# Reviewing a minibinder on the helical face of a nucleotidyltransferase domain

The binder covers a mostly helical surface of a nucleotidyltransferase domain-containing protein from a Trueperaceae bacterium. Aromatic and aliphatic side chains lie among charged ones there, with loop and strand residues along one edge. A 77-residue minibinder meets this surface mainly through its helices 1 and 2.

Target sequence: MTGEQLERLRDVFARYEEVAGVWLFGSHARGTERARSDVDLAIDPADRTGTGARSRKLDMLTDLVGAGFEDVDLVVLDSVDPVLRFEAIGPNVLVFAAPGYDPAEAFVQALRYYDDTAPLRARIREAYYARLLADDG

Starting binder: QEFLEDLDEEEEEQFEEAKEALYELAKEYFKKYFSSGNPPKVFYAAKKLIKFIYEYPRNKGDVTPEIVEEEFKKYFQ

Here is the predicted structure of the unmutated complex.
């Protein structure tokens, strides 16, 4: 994505107080895009429920078309999907940050959430308990 | 909570210290590479380090912040 394209995206999202941050993810973030129709944008909403940002989604898509982004998938991140949040922020391609948005803190919080729910932690806990039960034997 | 209840206080403390060290390193490197344009390594390194911390051999002693830092930095050389 070019610097000119990024400026146009920022100008669109700056109109919306419901938007705290916007991250590019998917094939465009990985550099494997085939067409512009696969632009995946994730909104980190100002209100963690995402209700405000969702209510403005059609307006944002309309403005994005007017800015030359005709095939954008726009996702609103909420507080209930730590895996999606981490995968959307993980490529670390920030498109927009409202005043006061700290992208490094957003990344670390997504990482903490991901770690807290990681299957590896659960597997380690299970293995530890299996050893304890065998020792009690 | 049950996992921590089955560890002594020293073991619980080492895991928490190691994880906090990782989170601080990830934040530091995120900021460093965010401005310079190659941040995907931070995401990958953080995922690997979570696994590294939990798999660190018990017979090699504690997984310390210093060990976490040494391992994390390998992804950026």

All structures and effects on binding here are computed, so they are plausible estimates and not measurements. Each design modifies the running best, initially the starting binder, and is compared with it.

## Helix 1 and the N-terminal loop

The predicted outcome of glycine in place of Lys19 and leucine in place of Tyr23, both in binder helix 1, is a loss of binding. Lys19 forms a salt bridge with target Asp115, while Tyr23 hydrogen-bonds to that aspartate and rests against Leu111 and Arg112. Neither new residue can supply those polar bonds, and glycine may also loosen the helix. The variant cannot be placed reliably on the target.

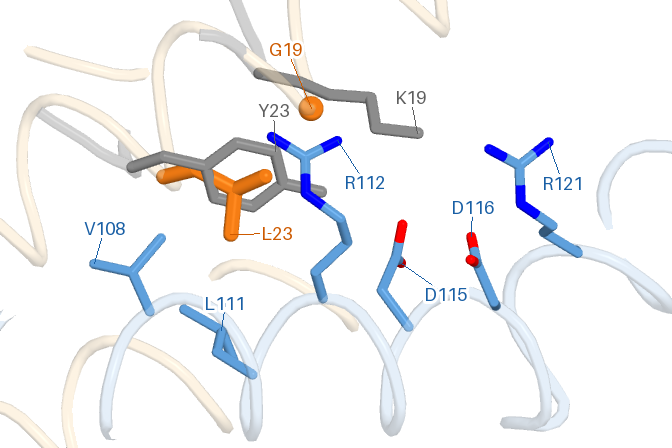
Leucine in place of Tyr23 and glycine in place of Lys19 near target Leu111, Arg112 and Asp115, with old side chains gray, new ones orange and target residues blue. Only one of the repeated predictions is pictured each time, with dashes for its possible hydrogen bonds; a bond that most other predictions lack is treated as absent in the text.

Relative to the running best, leucine in place of Tyr23 alone weakens the modelled association. Leucine touches target Val108, Leu111 and Arg112 but offers Asp115 no hydrogen bond. The binder shifts, its Phe43 reaching target Leu111 and its Phe30 leaving target Trp23. Nonpolar contact apparently cannot replace all that tyrosine provides.

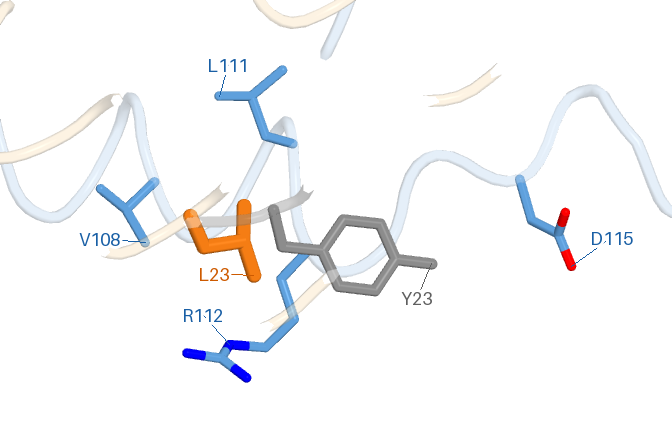
Leucine in place of Tyr23 beside target Val108, Leu111, Arg112 and Asp115.

With glutamine in place of Phe3, in the binder's N-terminal loop, predicted binding seems to hold. The phenylalanine lies against target Tyr128, whereas glutamine finds no lasting partner. This outlying aromatic contact looks dispensable, but the running best keeps Phe3.

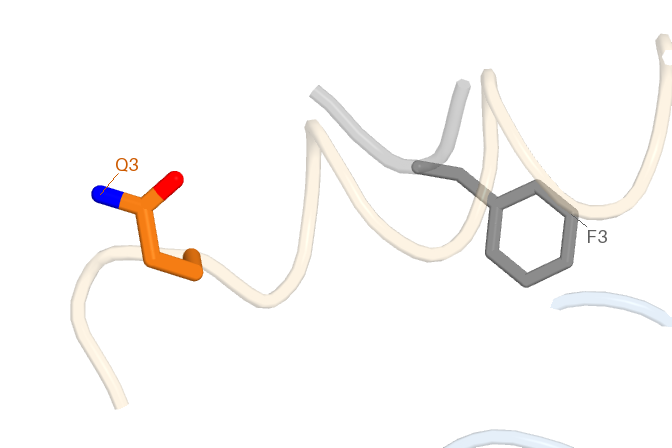
Glutamine in place of Phe3, with the old binder overlaid on the new pose and no target residue near enough to draw.

The computed outcome of phenylalanine in place of Tyr23 and glutamate in place of Tyr54 is weaker binding. The new ring sits against target Leu111, Arg112 and Asp115 without the hydrogen bond. On helix 2, Tyr54 only grazes Asp115, and glutamate brings a like charge close to it. Either change could be costly, even though the binder moves and its Lys47 reaches target Tyr114.

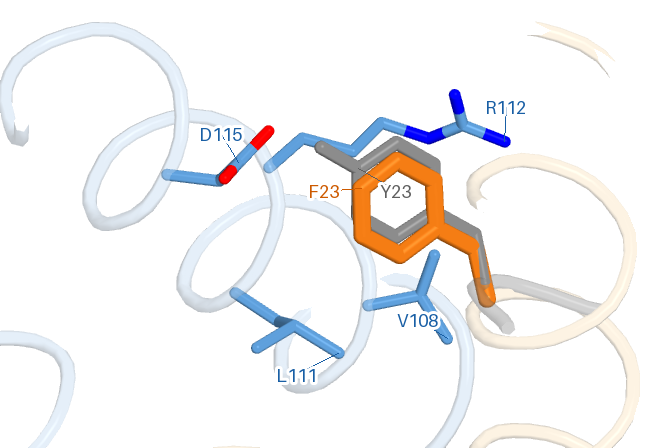
Phenylalanine in place of Tyr23 beside target Leu111, Arg112 and Asp115.

## Helix 2 and the fringe of the site

Relative to the running best, tyrosine in place of Phe43 strengthens the predicted association. In helix 2, the phenylalanine meets target Phe86, Gly90 and Phe107. After a shift in pose, tyrosine meets Phe86, Glu87 and Gly90. A ring with a polar tip plausibly suits this border between nonpolar and acidic surface, although no hydrogen bond is evident. Tyr43 is carried forward.

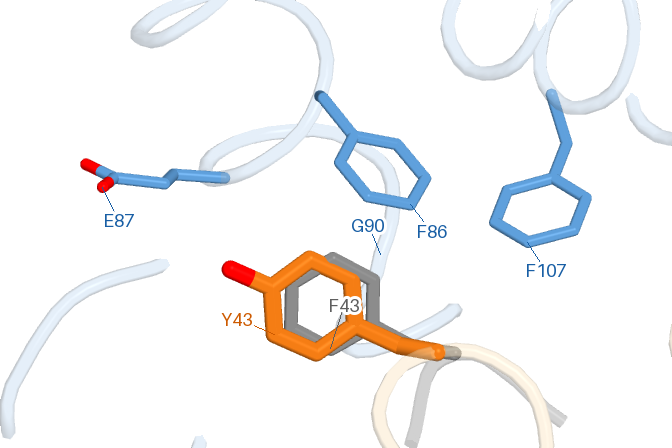
Tyrosine in place of Phe43 among target Phe86, Glu87, Gly90 and Phe107.

With leucine in place of Glu11, in binder helix 1, modelled binding seems to deteriorate. Glutamate has no consistent target contact, and leucine merely brushes target Ile124. The contacts do not explain the loss.

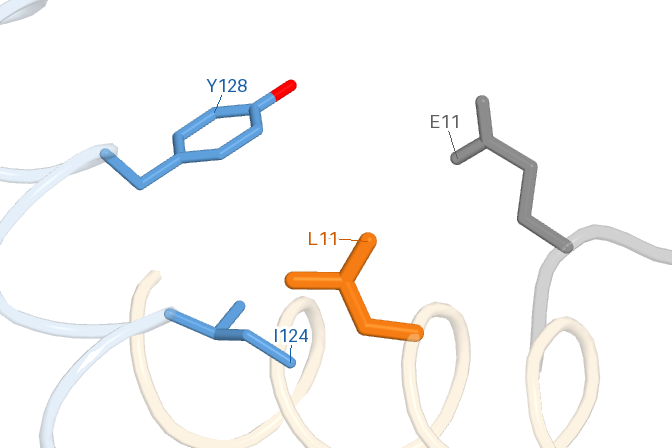
Leucine in place of Glu11 near target Ile124 and Tyr128, with the old binder overlaid on the new pose.

The predicted outcome of arginine in place of Pro40, early in binder helix 2, is a gain in binding. Both residues lie against Pro91 in a target loop, and the pose adjusts. That shared contact does not account for the gain, though arginine's length and hydrogen-bond donors may suit an exposed loop backbone. Arg40 joins Tyr43 in the running best.

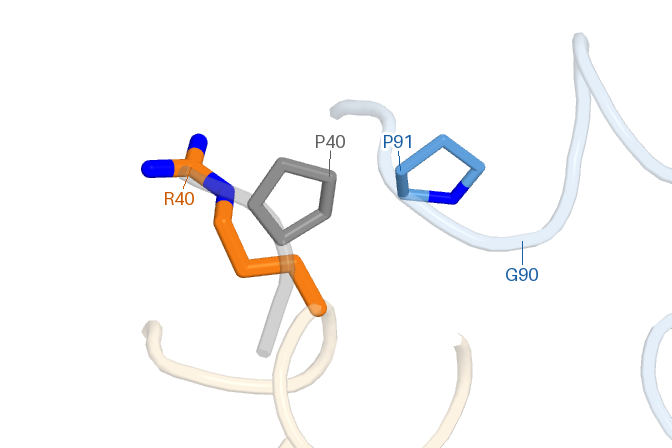
Arginine in place of Pro40 beside target Gly90 and Pro91.

Relative to the running best, isoleucine in place of Tyr43 greatly weakens the computed association. Tyrosine by now spans target Phe86, Glu87, Gly90, Pro91 and Phe107, and isoleucine keeps all but Glu87. The binder shifts, bringing its Lys19 against Asp115 but drawing Val42 away from target Phe107 and Lys47 away from target Tyr114. A short, branched side chain probably cannot seat the helix as a broad ring does.

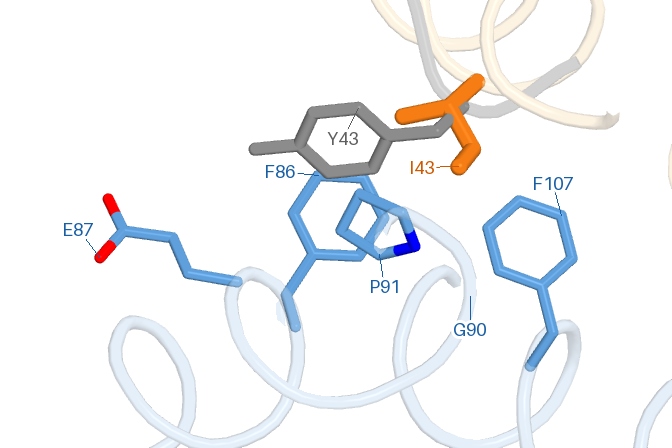
Isoleucine in place of Tyr43 among target Phe86, Glu87, Gly90, Pro91 and Phe107.

## Along the paired helices

With histidine in place of Tyr23 and alanine in place of Val42, predicted binding seems to decline. Histidine preserves the hydrogen bond to target Asp115 and the contacts with Leu111 and Arg112, but alanine scarcely reaches target Phe107, which valine covers. Binder Ala26 and Phe30 pick up Phe107 and Gly90 respectively, while the salt bridges from binder Lys19 to Asp115 and Glu20 to Arg112 disappear. Keeping the hydrogen bond is not enough here, though the cost cannot be assigned to either replacement.

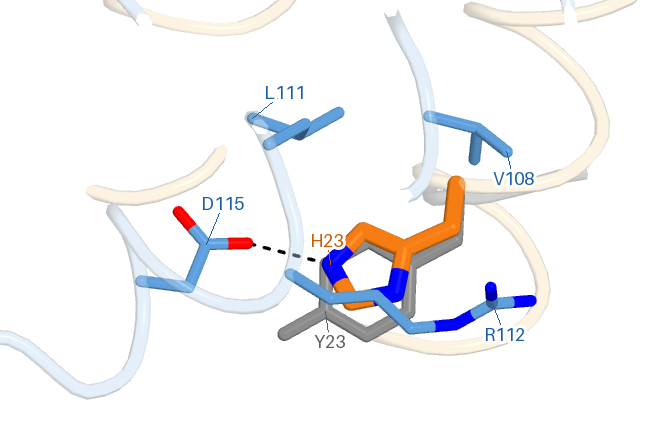
Histidine in place of Tyr23 beside target Leu111, Arg112 and Asp115.

The modelled outcome of aspartate in place of Glu55, in binder helix 2, is no real change in binding. Neither acid engages the target steadily, although the pose moves and binder Lys19 settles against Asp115. Glu55 stays.

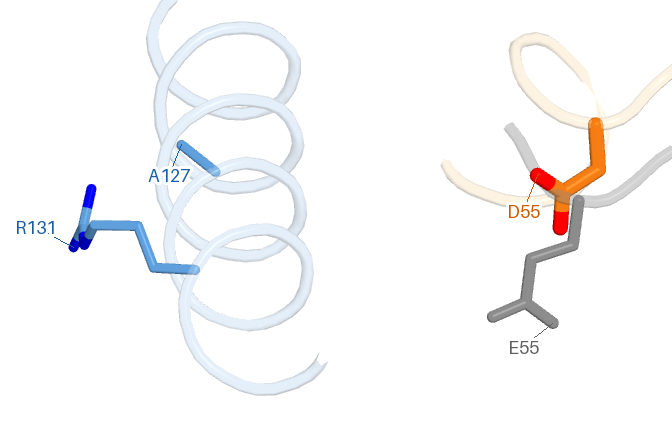
Aspartate in place of Glu55 near target Ala127 and Arg131.

Relative to the running best, tyrosine in place of Lys27 together with valine in place of Ile50 strengthens the predicted association. In helix 1, lysine touches target Val108 and forms a salt bridge with Glu105. Tyrosine gives up that bridge, lies across Ala104, Glu105 and Val108, and hydrogen-bonds to Asp102. In helix 2, valine keeps isoleucine's contacts with target Tyr114 and Asp115 but loses Leu111, and binder Lys19 also comes against Asp115. The ring's wider coverage is an appealing explanation, but neither replacement is tested alone. Both are carried forward.

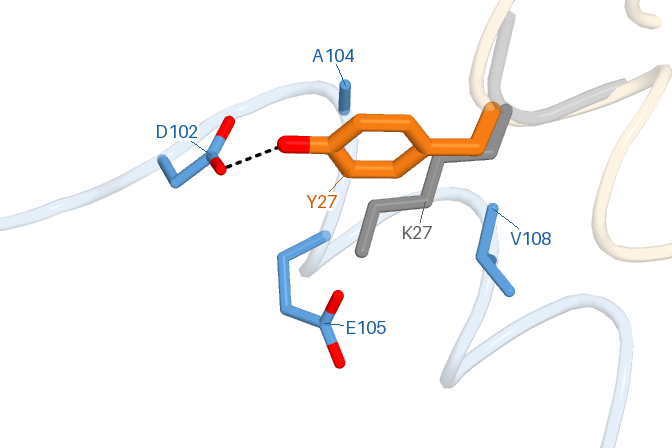
Tyrosine in place of Lys27 beside target Asp102, Ala104, Glu105 and Val108.

With threonine in place of Tyr43, computed binding seems to deteriorate sharply. No dependable pose emerges, so the new contacts are uncertain. Threonine has a hydroxyl but presumably lacks the reach to cover the target from Phe86 to Phe107, consistent with the isoleucine result.

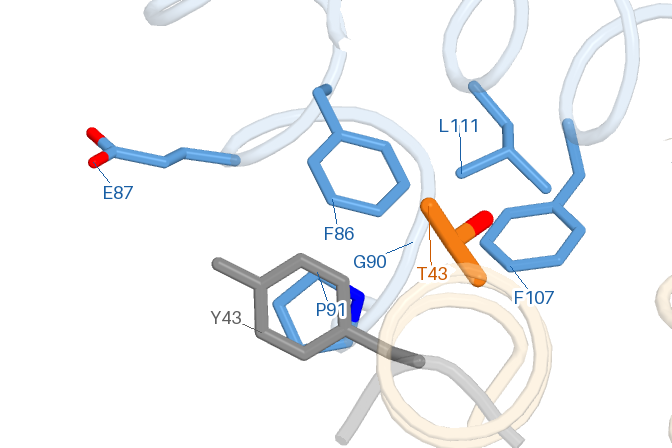
Threonine in place of Tyr43 near target Phe86, Glu87, Gly90 and Phe107, with the variant overlaid on the earlier design's pose.

## Around target Asp115 and Gly90

The predicted outcome of arginine in place of binder Lys19 is essentially unchanged binding. Lysine rests against target Asp115, and arginine adds salt bridges to both Asp115 and Asp116. Exposed ion pairs often gain little over contact with water, which may apply here. Lys19 stays.

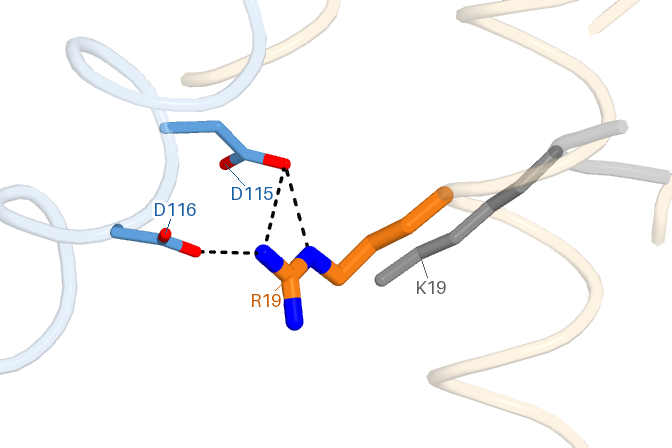
Arginine in place of Lys19 beside target Asp115 and Asp116.

Relative to the running best, methionine in place of Pro39, in binder helix 2, leaves the modelled association much the same. Proline skims target Gly90, and methionine skims Gly90 and Asn92, while binder Phe34 loses target Trp23. Such glancing contacts seem to offer little, and the replacement is not kept.

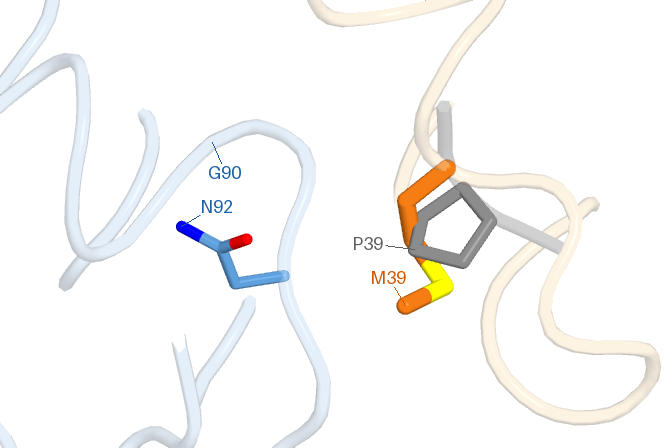
Methionine in place of Pro39 near target Gly90 and Asn92.

With arginine in place of Glu12 and methionine in place of Leu22, both in binder helix 1, predicted binding seems to hold. Position 12 has no regular target partner with either charge. Leucine is only just within reach of target Leu111, whereas methionine lies against Asp115, a charged partner with little to offer a nonpolar chain. Neither replacement is carried forward.

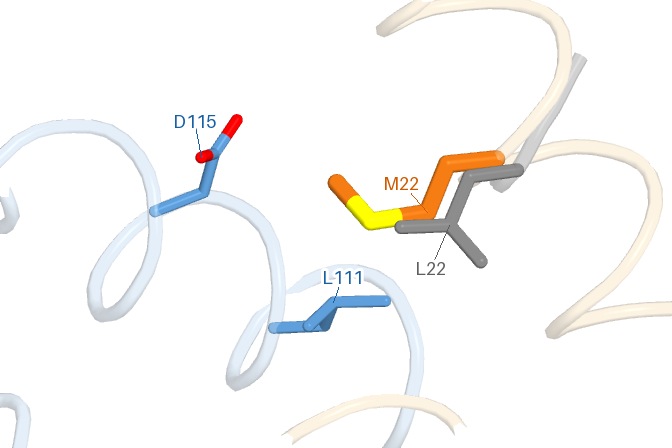
Methionine in place of Leu22 near target Leu111 and Asp115.

The computed outcome of asparagine in place of Tyr23 is a large loss of binding, and the variant has no trustworthy placement. Asparagine can donate hydrogen bonds, but it is probably too small to cover target Leu111 and Arg112 while reaching Asp115 as tyrosine does.

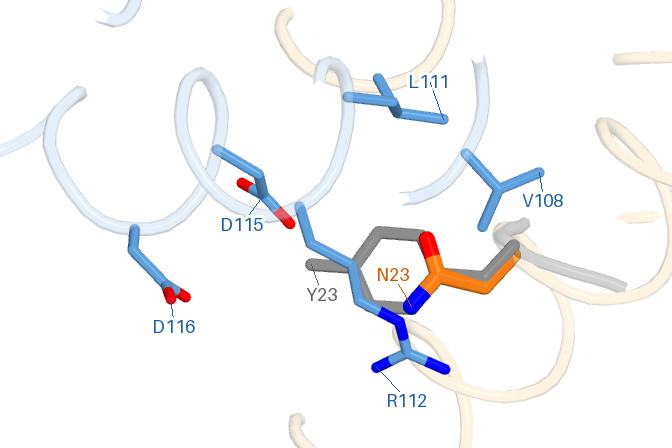
Asparagine in place of Tyr23 near target Leu111, Arg112 and Asp115, with the variant overlaid on the earlier design's pose.

## What the target wants from a binder

The best design overall carries Tyr27, Arg40, Tyr43 and Val50. It is predicted to bind far better than the starting binder, with a confidently modelled interface.

Final binder: QEFLEDLDEEEEEQFEEAKEALYELAYEYFKKYFSSGNPRKVYYAAKKLVKFIYEYPRNKGDVTPEIVEEEFKKYFQ

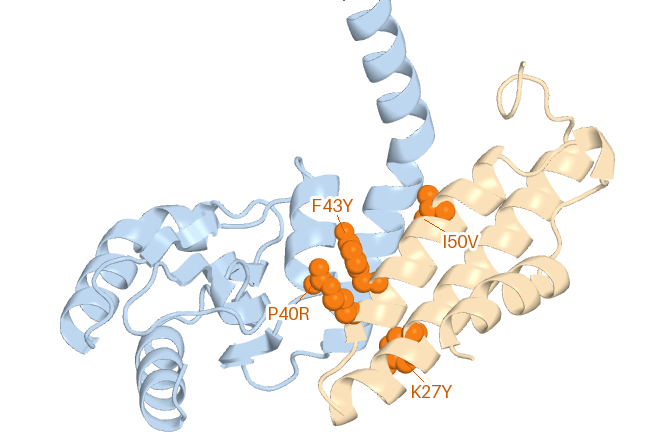
The final complex, with the target pale blue, the binder pale orange and side chains that differ from the start as orange spheres.

The predictions favor tyrosine at binder positions 23 and 43. Tyr23 covers target Leu111 and Arg112 while bonding to Asp115, and every design that replaces it fares worse. Tyr43 spans the patch from Phe86 and Glu87 to Phe107, where phenylalanine does less well and isoleucine or threonine far worse.

They also favor arginine at position 40, which in the final model hydrogen-bonds to the backbone of target Pro91, and Tyr27 facing target Asp102, supported only in combination with Val50. Binder Phe30, Phe34, Val42 and Ala46 provide nonpolar cover from target Trp23 and Leu94 across to Phe107 and Leu111, and binder Glu20 pairs with Arg112, though none of these is tested alone.

The models argue most strongly against small side chains at positions 23 and 43. They also disfavor leucine at position 11 and, less certainly, an acid at position 54 near target Asp115. Extra salt bridges from position 19 and light contacts at the rim bring no predicted benefit.